Scientist: What surface does the binder cover on this calponin-homology (CH) domain-containing protein? Here are the sequences.

Target: MLLDWCRAKTRGYEHVDIQNFSSSWSDGMAFCALVHHFFPEAFDYSQLSPQDRRRNFEVAFSAAETHAECPQLLDVEDMVRMKEPDWKCVYTYIQEFYRCLVQKGLVKTKKS

Starting minibinder: SEEEEKRAAVEEAIAVAERYLAAMEETGLSFAEVAERYPGLFRELRRAYRGAAPYLGDAKYLLKEKFEEVAKSGDPERGKRFLRLLIALLKLQ

Modelled complex:
Amino acid sequence: MLLDWCRAKTRGYEHVDIQNFSSSWSDGMAFCALVHHFFPEAFDYSQLSPQDRRRNFEVAFSAAETHAECPQLLDVEDMVRMKEPDWKCVYTYIQEFYRCLVQKGLVKTKKS
Amino acid sequence: SEEEEKRAAVEEAIAVAERYLAAMEETGLSFAEVAERYPGLFRELRRAYRGAAPYLGDAKYLLKEKFEEVAKSGDPERGKRFLRLLIALLKLQ
Repeated sequence: MLLDWCRAKTRGYEHVDIQNFSSSWSDGMAFCALVHHFFPEAFDYSQLSPQDRRRNFEVAFSAAETHAECPQLLDVEDMVRMKEPDWKCVYTYIQEFYRCLVQKGLVKTKKS
Repeated sequence: SEEEEKRAAVEEAIAVAERYLAAMEETGLSFAEVAERYPGLFRELRRAYRGAAPYLGDAKYLLKEKFEEVAKSGDPERGKRFLRLLIALLKLQ
């Protein structure tokens, strides 16, 4: 469910094909695409590159904190250092991002 | 019962982690500085983490490594991120 939500919200974004909560997020582009989908004026997605991993994580986490009030749960240095992130950590962050969006009325939840 | 023990351990770890985070936010101190000024709170956090760690699966190994890293860091933001991640992971249990 959460994975399908991520795929739906990032459809059409260059460099992004979300298949999991680990390797698909390793270059930071998936985080950027997801955040940009909800906040397209926060940054220019077309100027990002999959090779600039540190910048991608910084841009995404900063924009999510500024615009969604989603706390930065993941250290940029940890994300850059690892070949692929821990799936529980990514899942936890995306769940928090989702929750923050619901609180701001940007995502609707089904009744009960 | 085992389920009651898990719930109690997880809830205690959340509560103590939240208290530690609040102390960091109120003082502006790093994780290590709060541990030094409030050693009782640090001991509570270590104890509560140990009680909850069996329920964190493989994440316990990453969190143990980060626990040790933030204990050496002078950067308050790294310590607060660690505590926020820990709290969020515990709440998913």

Colleague: It covers a patch of helix and loop, with hydrophobic residues such as the target's Leu74 and Tyr91 among charged ones such as Asp75, Asp78 and Lys88. All structures and binding effects here are computed estimates, untested by experiment.

Scientist: How would the binder fare with L62R?

Colleague: Likely better than the start, so it becomes the current lead. In a binder loop, Leu62 only grazes the target's Asp86 and Cys89, whereas the longer arginine rests against its Met82. Binder Leu85 also gains contact with target Leu73, so the benefit may come from added packing.

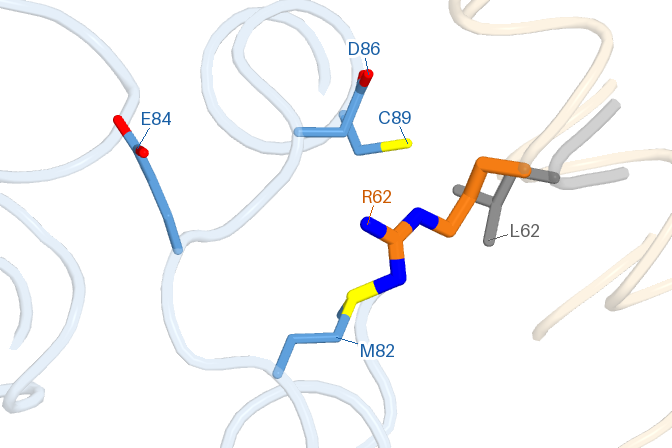
L62R near target Met82, Glu84, Asp86 and Cys89, with the old side chain gray, the new one orange and target residues blue. These views use one predicted model apiece and draw its polar contacts as dashes; the text counts only contacts that most of the models share.

Scientist: Is L85E neutral for binding?

Colleague: No, it's predicted to be highly detrimental. Leu85, in the binder's fifth helix, nestles against target Leu73, Leu74 and Thr92. Glutamate yields no reliable bound arrangement, probably because burying a charge there is costly.

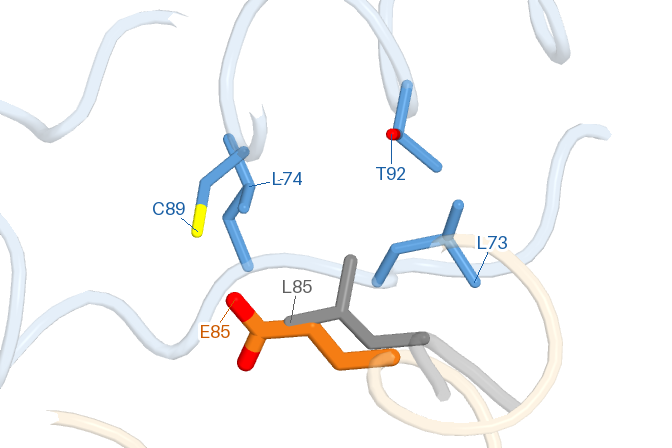
L85E beside target Leu73, Leu74, Cys89 and Thr92.

Scientist: What is the expected outcome of K66R with R84L?

Colleague: Probably diminished binding. In the binder's fourth helix, Lys66 forms salt bridges with target Asp75 and Asp78; arginine touches both but bridges only Asp78. In the fifth, Arg84 brushes target Pro71 and Leu73, leucine only Leu73. Binder Arg81 also loses its bridge to Asp75. Lost charge pairing may matter, but neither swap can be singled out.

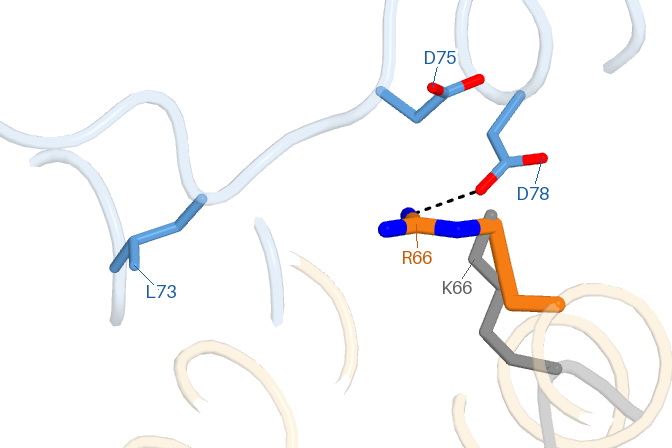
K66R with target Leu73, Asp75 and Asp78.

Scientist: Suppose we introduce R84E alone. What happens?

Colleague: Predicted binding drops sharply, with no dependable docking. Binder Arg84's faint contacts with target Pro71 and Leu73 don't explain that, though a negative charge may be unwelcome near this acidic stretch.

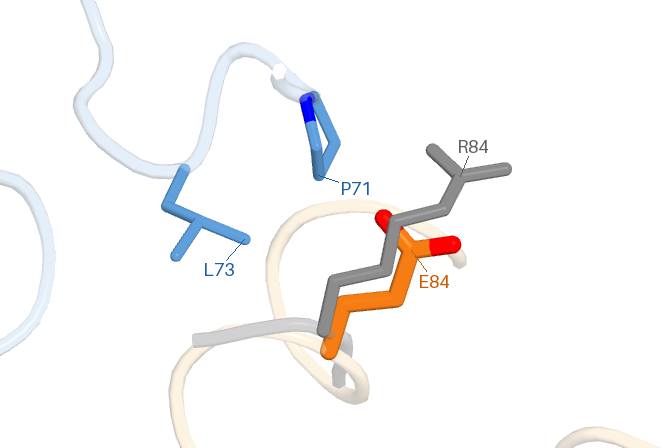
R84E next to target Pro71 and Leu73.

Scientist: How would R81E compare with the current lead?

Colleague: Likely far worse. Arg81, in the binder's fifth helix, lies against target Gln72 and Asp75, forming a salt bridge with the latter. Glutamate leaves the binder without a convincing placement, plausibly because attraction turns into repulsion.

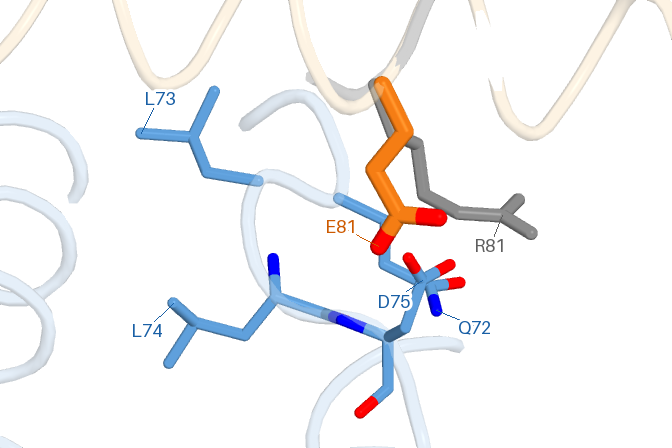
R81E, laid onto the earlier design's pose, with target Gln72, Leu73, Leu74 and Asp75.

Scientist: Is R84Y together with Q93S a neutral change?

Colleague: No, the pair is predicted to be very harmful, and the complex becomes uncertain. Binder Arg84 skims target Pro71 and Leu73, and the terminal Gln93 skims target Lys88. Such light contacts reveal neither the cause nor which swap is responsible.

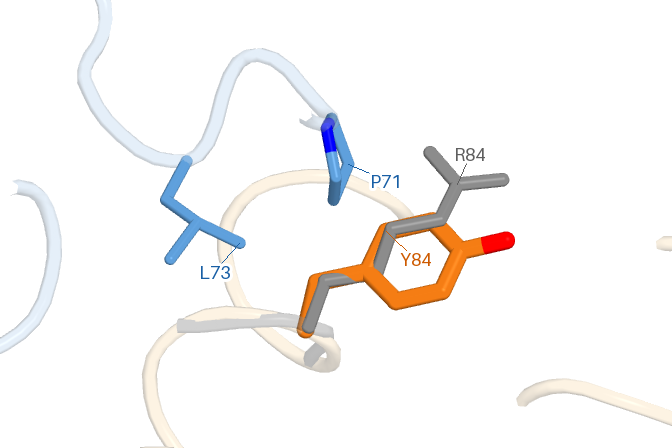
R84Y near target Pro71 and Leu73.

Scientist: What should we expect from E69P?

Colleague: Probably weaker binding. Glu69, in the binder's fourth helix, forms a salt bridge with the target's Arg81, despite sitting near the like-charged Asp78. Proline makes no lasting contact and may distort the helix. Binder Lys66 also loses its bridge to target Asp75.

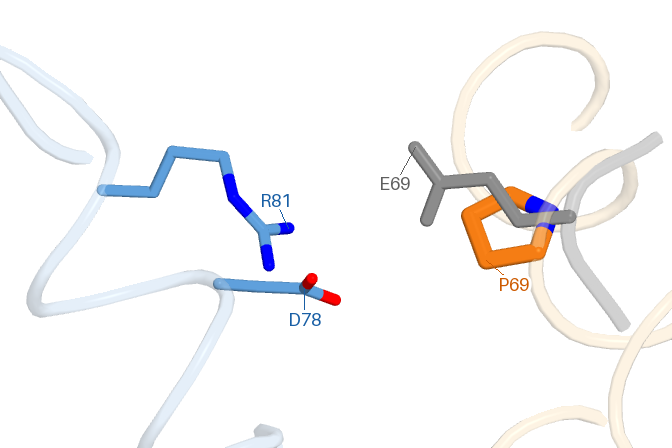
E69P with target Asp78 and Arg81.

Scientist: What happens if we introduce L89F?

Colleague: Predicted binding increases, making this variant the current lead. In the binder's fifth helix, Leu89 contacts target Lys88 and Thr92. Phenylalanine settles against Lys88, whose long hydrocarbon stem may suit a broad ring. Binder Arg62 trades target Met82 for a salt bridge with Asp86, while binder Lys66 loses its bridge to Asp75.

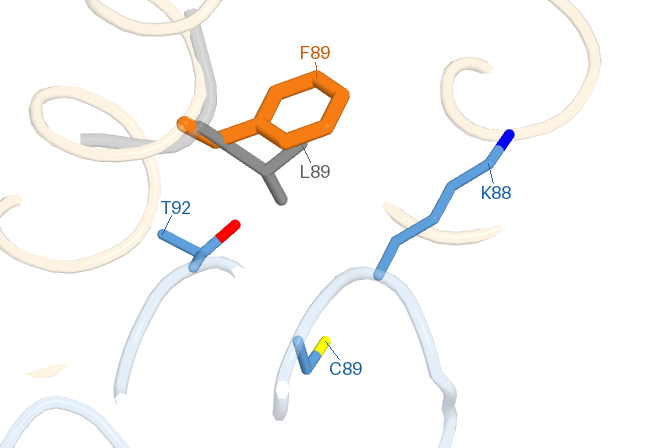
L89F beside target Lys88, Cys89 and Thr92.

Scientist: How would the binder fare with F89T?

Colleague: Likely worse than the current lead. Where the ring lies against target Lys88, threonine hardly reaches Lys88 or Thr92, suggesting it is too small and polar. Binder Arg62 also leaves target Asp86 and returns to Met82.

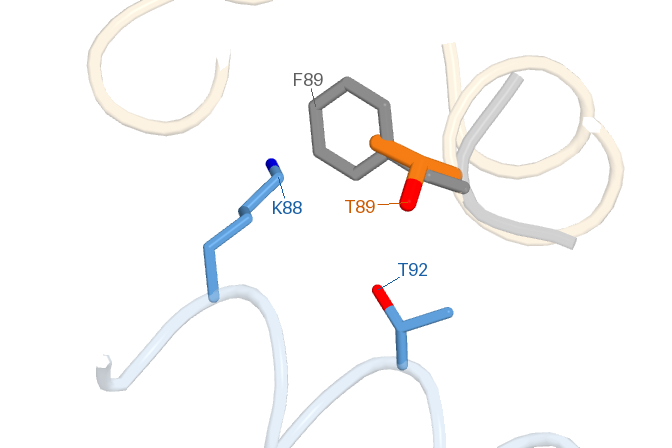
F89T with target Lys88 and Thr92.

Scientist: Is L85Q neutral?

Colleague: No, it's expected to be severely detrimental. Binder Leu85 sits against target Leu73 and Thr92, while glutamine gives no trustworthy complex. Even an uncharged polar group seems a poor substitute here.

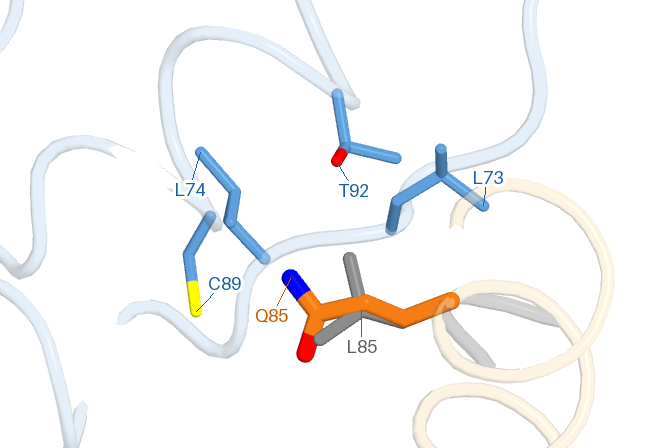
L85Q among target Leu73, Leu74, Cys89 and Thr92.

Scientist: What is the expected outcome of R84F?

Colleague: Probably greatly diminished binding, with no clear bound position. Again, binder Arg84's slight contacts with target Pro71 and Leu73 don't explain it. Every variant replacing this arginine fares worse, so its charge or flexibility may matter.

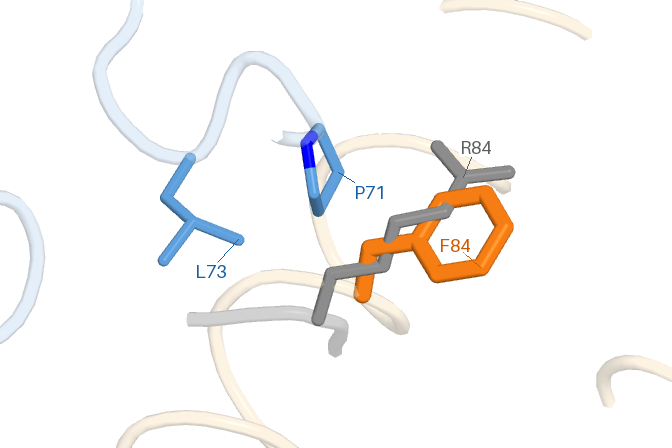
R84F beside target Pro71 and Leu73.

Scientist: Suppose we introduce R62L and L63S together. What happens?

Colleague: Predicted binding rises greatly, and this becomes the current lead. Restoring Leu62 gives up the salt bridge to target Asp86, and neither it nor position 63, before or after, holds a steady target contact. Their loop neighbours engage instead: binder Asp58 pairs with target Lys88, while binder Lys60 lies against target Met82 and hydrogen-bonds through its backbone to Asp86.

Near target Asp78, binder Glu69's unfavorable approach disappears, as does a salt bridge from binder Arg78. The loop probably rearranges, though neither swap can take sole credit.

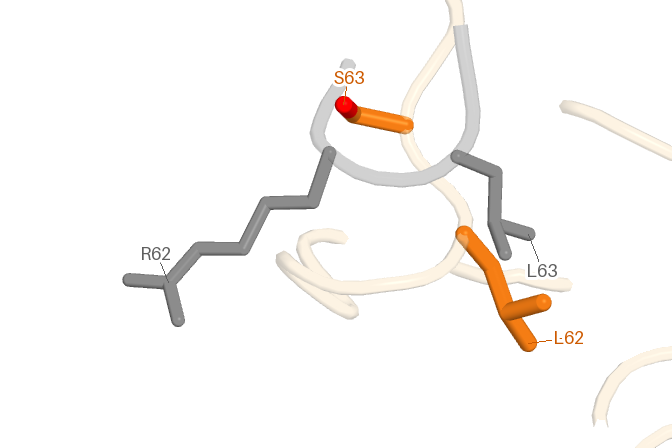
R62L and L63S, with the old binder laid onto the new pose and no target residue close enough to draw.

Scientist: How would K60R compare with the current lead?

Colleague: Likely on par, so Lys60 stays. Arginine keeps the loop's packing against target Met82 and Asp86 and its backbone hydrogen bond to Asp86. An added hydrogen bond to the backbone of target Glu84 brings no evident benefit.

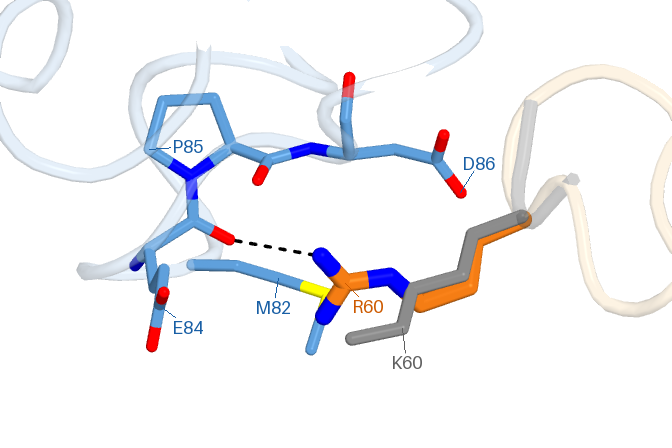
K60R with target Met82, Glu84, Pro85 and Asp86.

Scientist: Is L56M neutral for binding?

Colleague: Yes, it's predicted to be about neutral, and Leu56 stays. Both side chains, in the binder's third helix, only graze target Lys88. Binder Asp58 loses its salt bridge to that lysine, which suggests the bridge is dispensable.

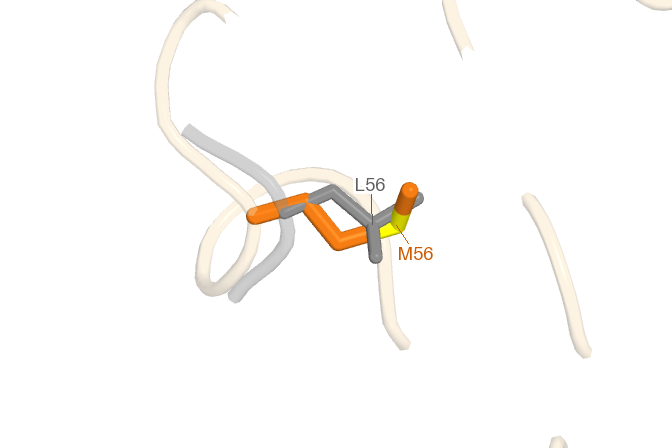
L56M, with no target residue close enough to draw.

Scientist: What should we expect from L85K?

Colleague: Probably reduced binding. Binder Leu85 now touches target Leu73, Leu74, Cys89 and Thr92. Lysine keeps the Cys89 contact and hydrogen-bonds to Leu73's backbone, but apparently cannot replace the hydrophobic packing. Binder Ala59 and Tyr61 gain contacts, while binder Lys66 loses its bridge to target Asp75 and binder Arg84 slips off Pro71.

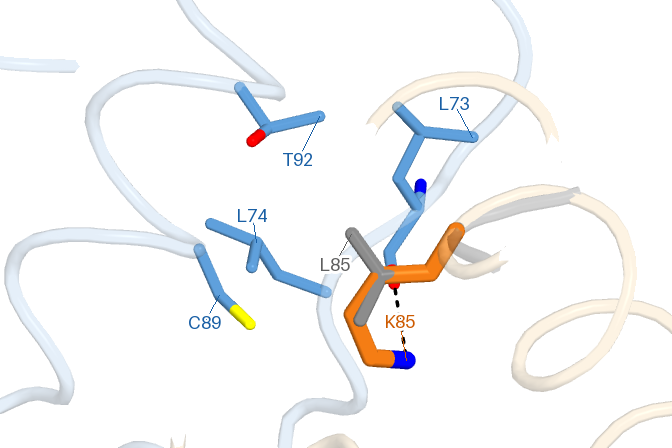
L85K among target Leu73, Leu74, Cys89 and Thr92.

Scientist: What happens with Y61D and L85F together?

Colleague: Predicted binding decreases steeply. Tyr61, in the binder's loop, lies against target Leu74, Asp78, Met79, Met82, Asp86 and Cys89, and hydrogen-bonds to Asp86's backbone. Aspartate retains only the Cys89 packing and brings a like charge near Asp78. Binder Phe85 keeps leucine's partners, so losing tyrosine is the likelier cause, though no variant separates the swaps.

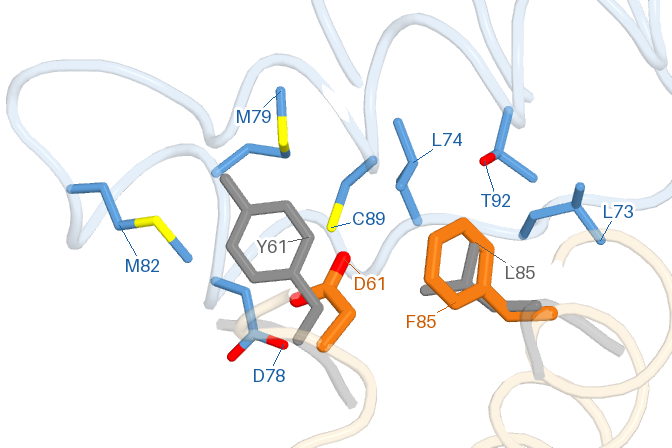
Y61D and L85F with target Leu73, Leu74, Asp78, Met79, Met82, Cys89 and Thr92.

Scientist: How would the binder fare with F89M?

Colleague: Likely about as well as the current lead, so Phe89 stays. Both contact target Lys88 and Thr92, and methionine adds Cys89. Binder Asp58 loses its bridge to Lys88 and binder Tyr61 its contact with Met82. A sizeable hydrophobic side chain seems sufficient, aromatic or not.

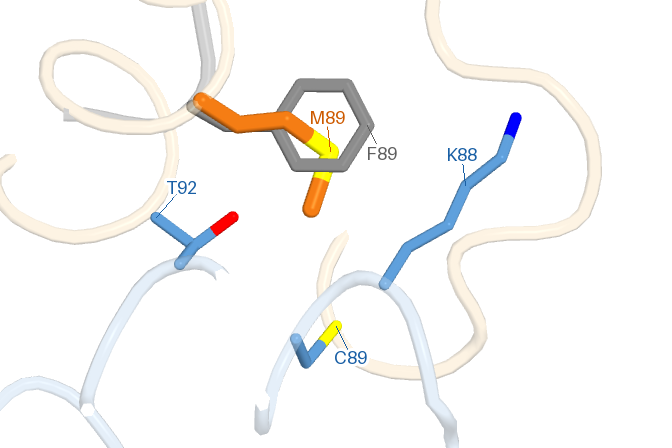
F89M beside target Lys88, Cys89 and Thr92.

Scientist: Which design comes out best overall?

Colleague: The one carrying L63S and L89F, with Leu62 restored. It is predicted to bind far better than the start, with a confidently modelled interface.

Final sequence: SEEEEKRAAVEEAIAVAERYLAAMEETGLSFAEVAERYPGLFRELRRAYRGAAPYLGDAKYLSKEKFEEVAKSGDPERGKRFLRLLIAFLKLQ

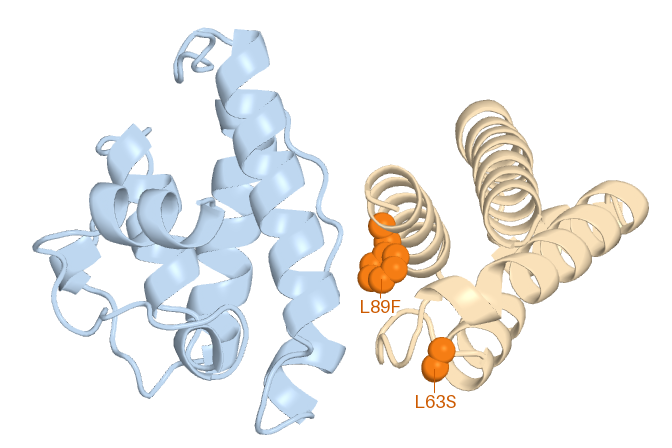
The final complex, with the target pale blue, the binder pale orange and side chains that differ from the start as orange spheres.

Scientist: So what does this target want from a binder?

Colleague: The predictions favor hydrophobic packing bordered by complementary charges. On the binder, that means leucine at 85 against target Leu73, Leu74, Cys89 and Thr92, phenylalanine or methionine at 89 against Lys88, and the unvaried Leu92 against Tyr91, Thr92 and Gln95. In the loop, they favor Leu62 with Ser63, lysine or arginine at 60, and probably Tyr61 spread across the target surface.

They also favor keeping binder Lys66 and Arg81 opposite target Asp75 and Asp78, and binder Arg84 against Pro71 and Leu73. At binder positions, they argue against polar or charged residues at 85, glutamate at 81, acidic or aromatic residues at 84, proline at 69, threonine at 89 and probably aspartate at 61.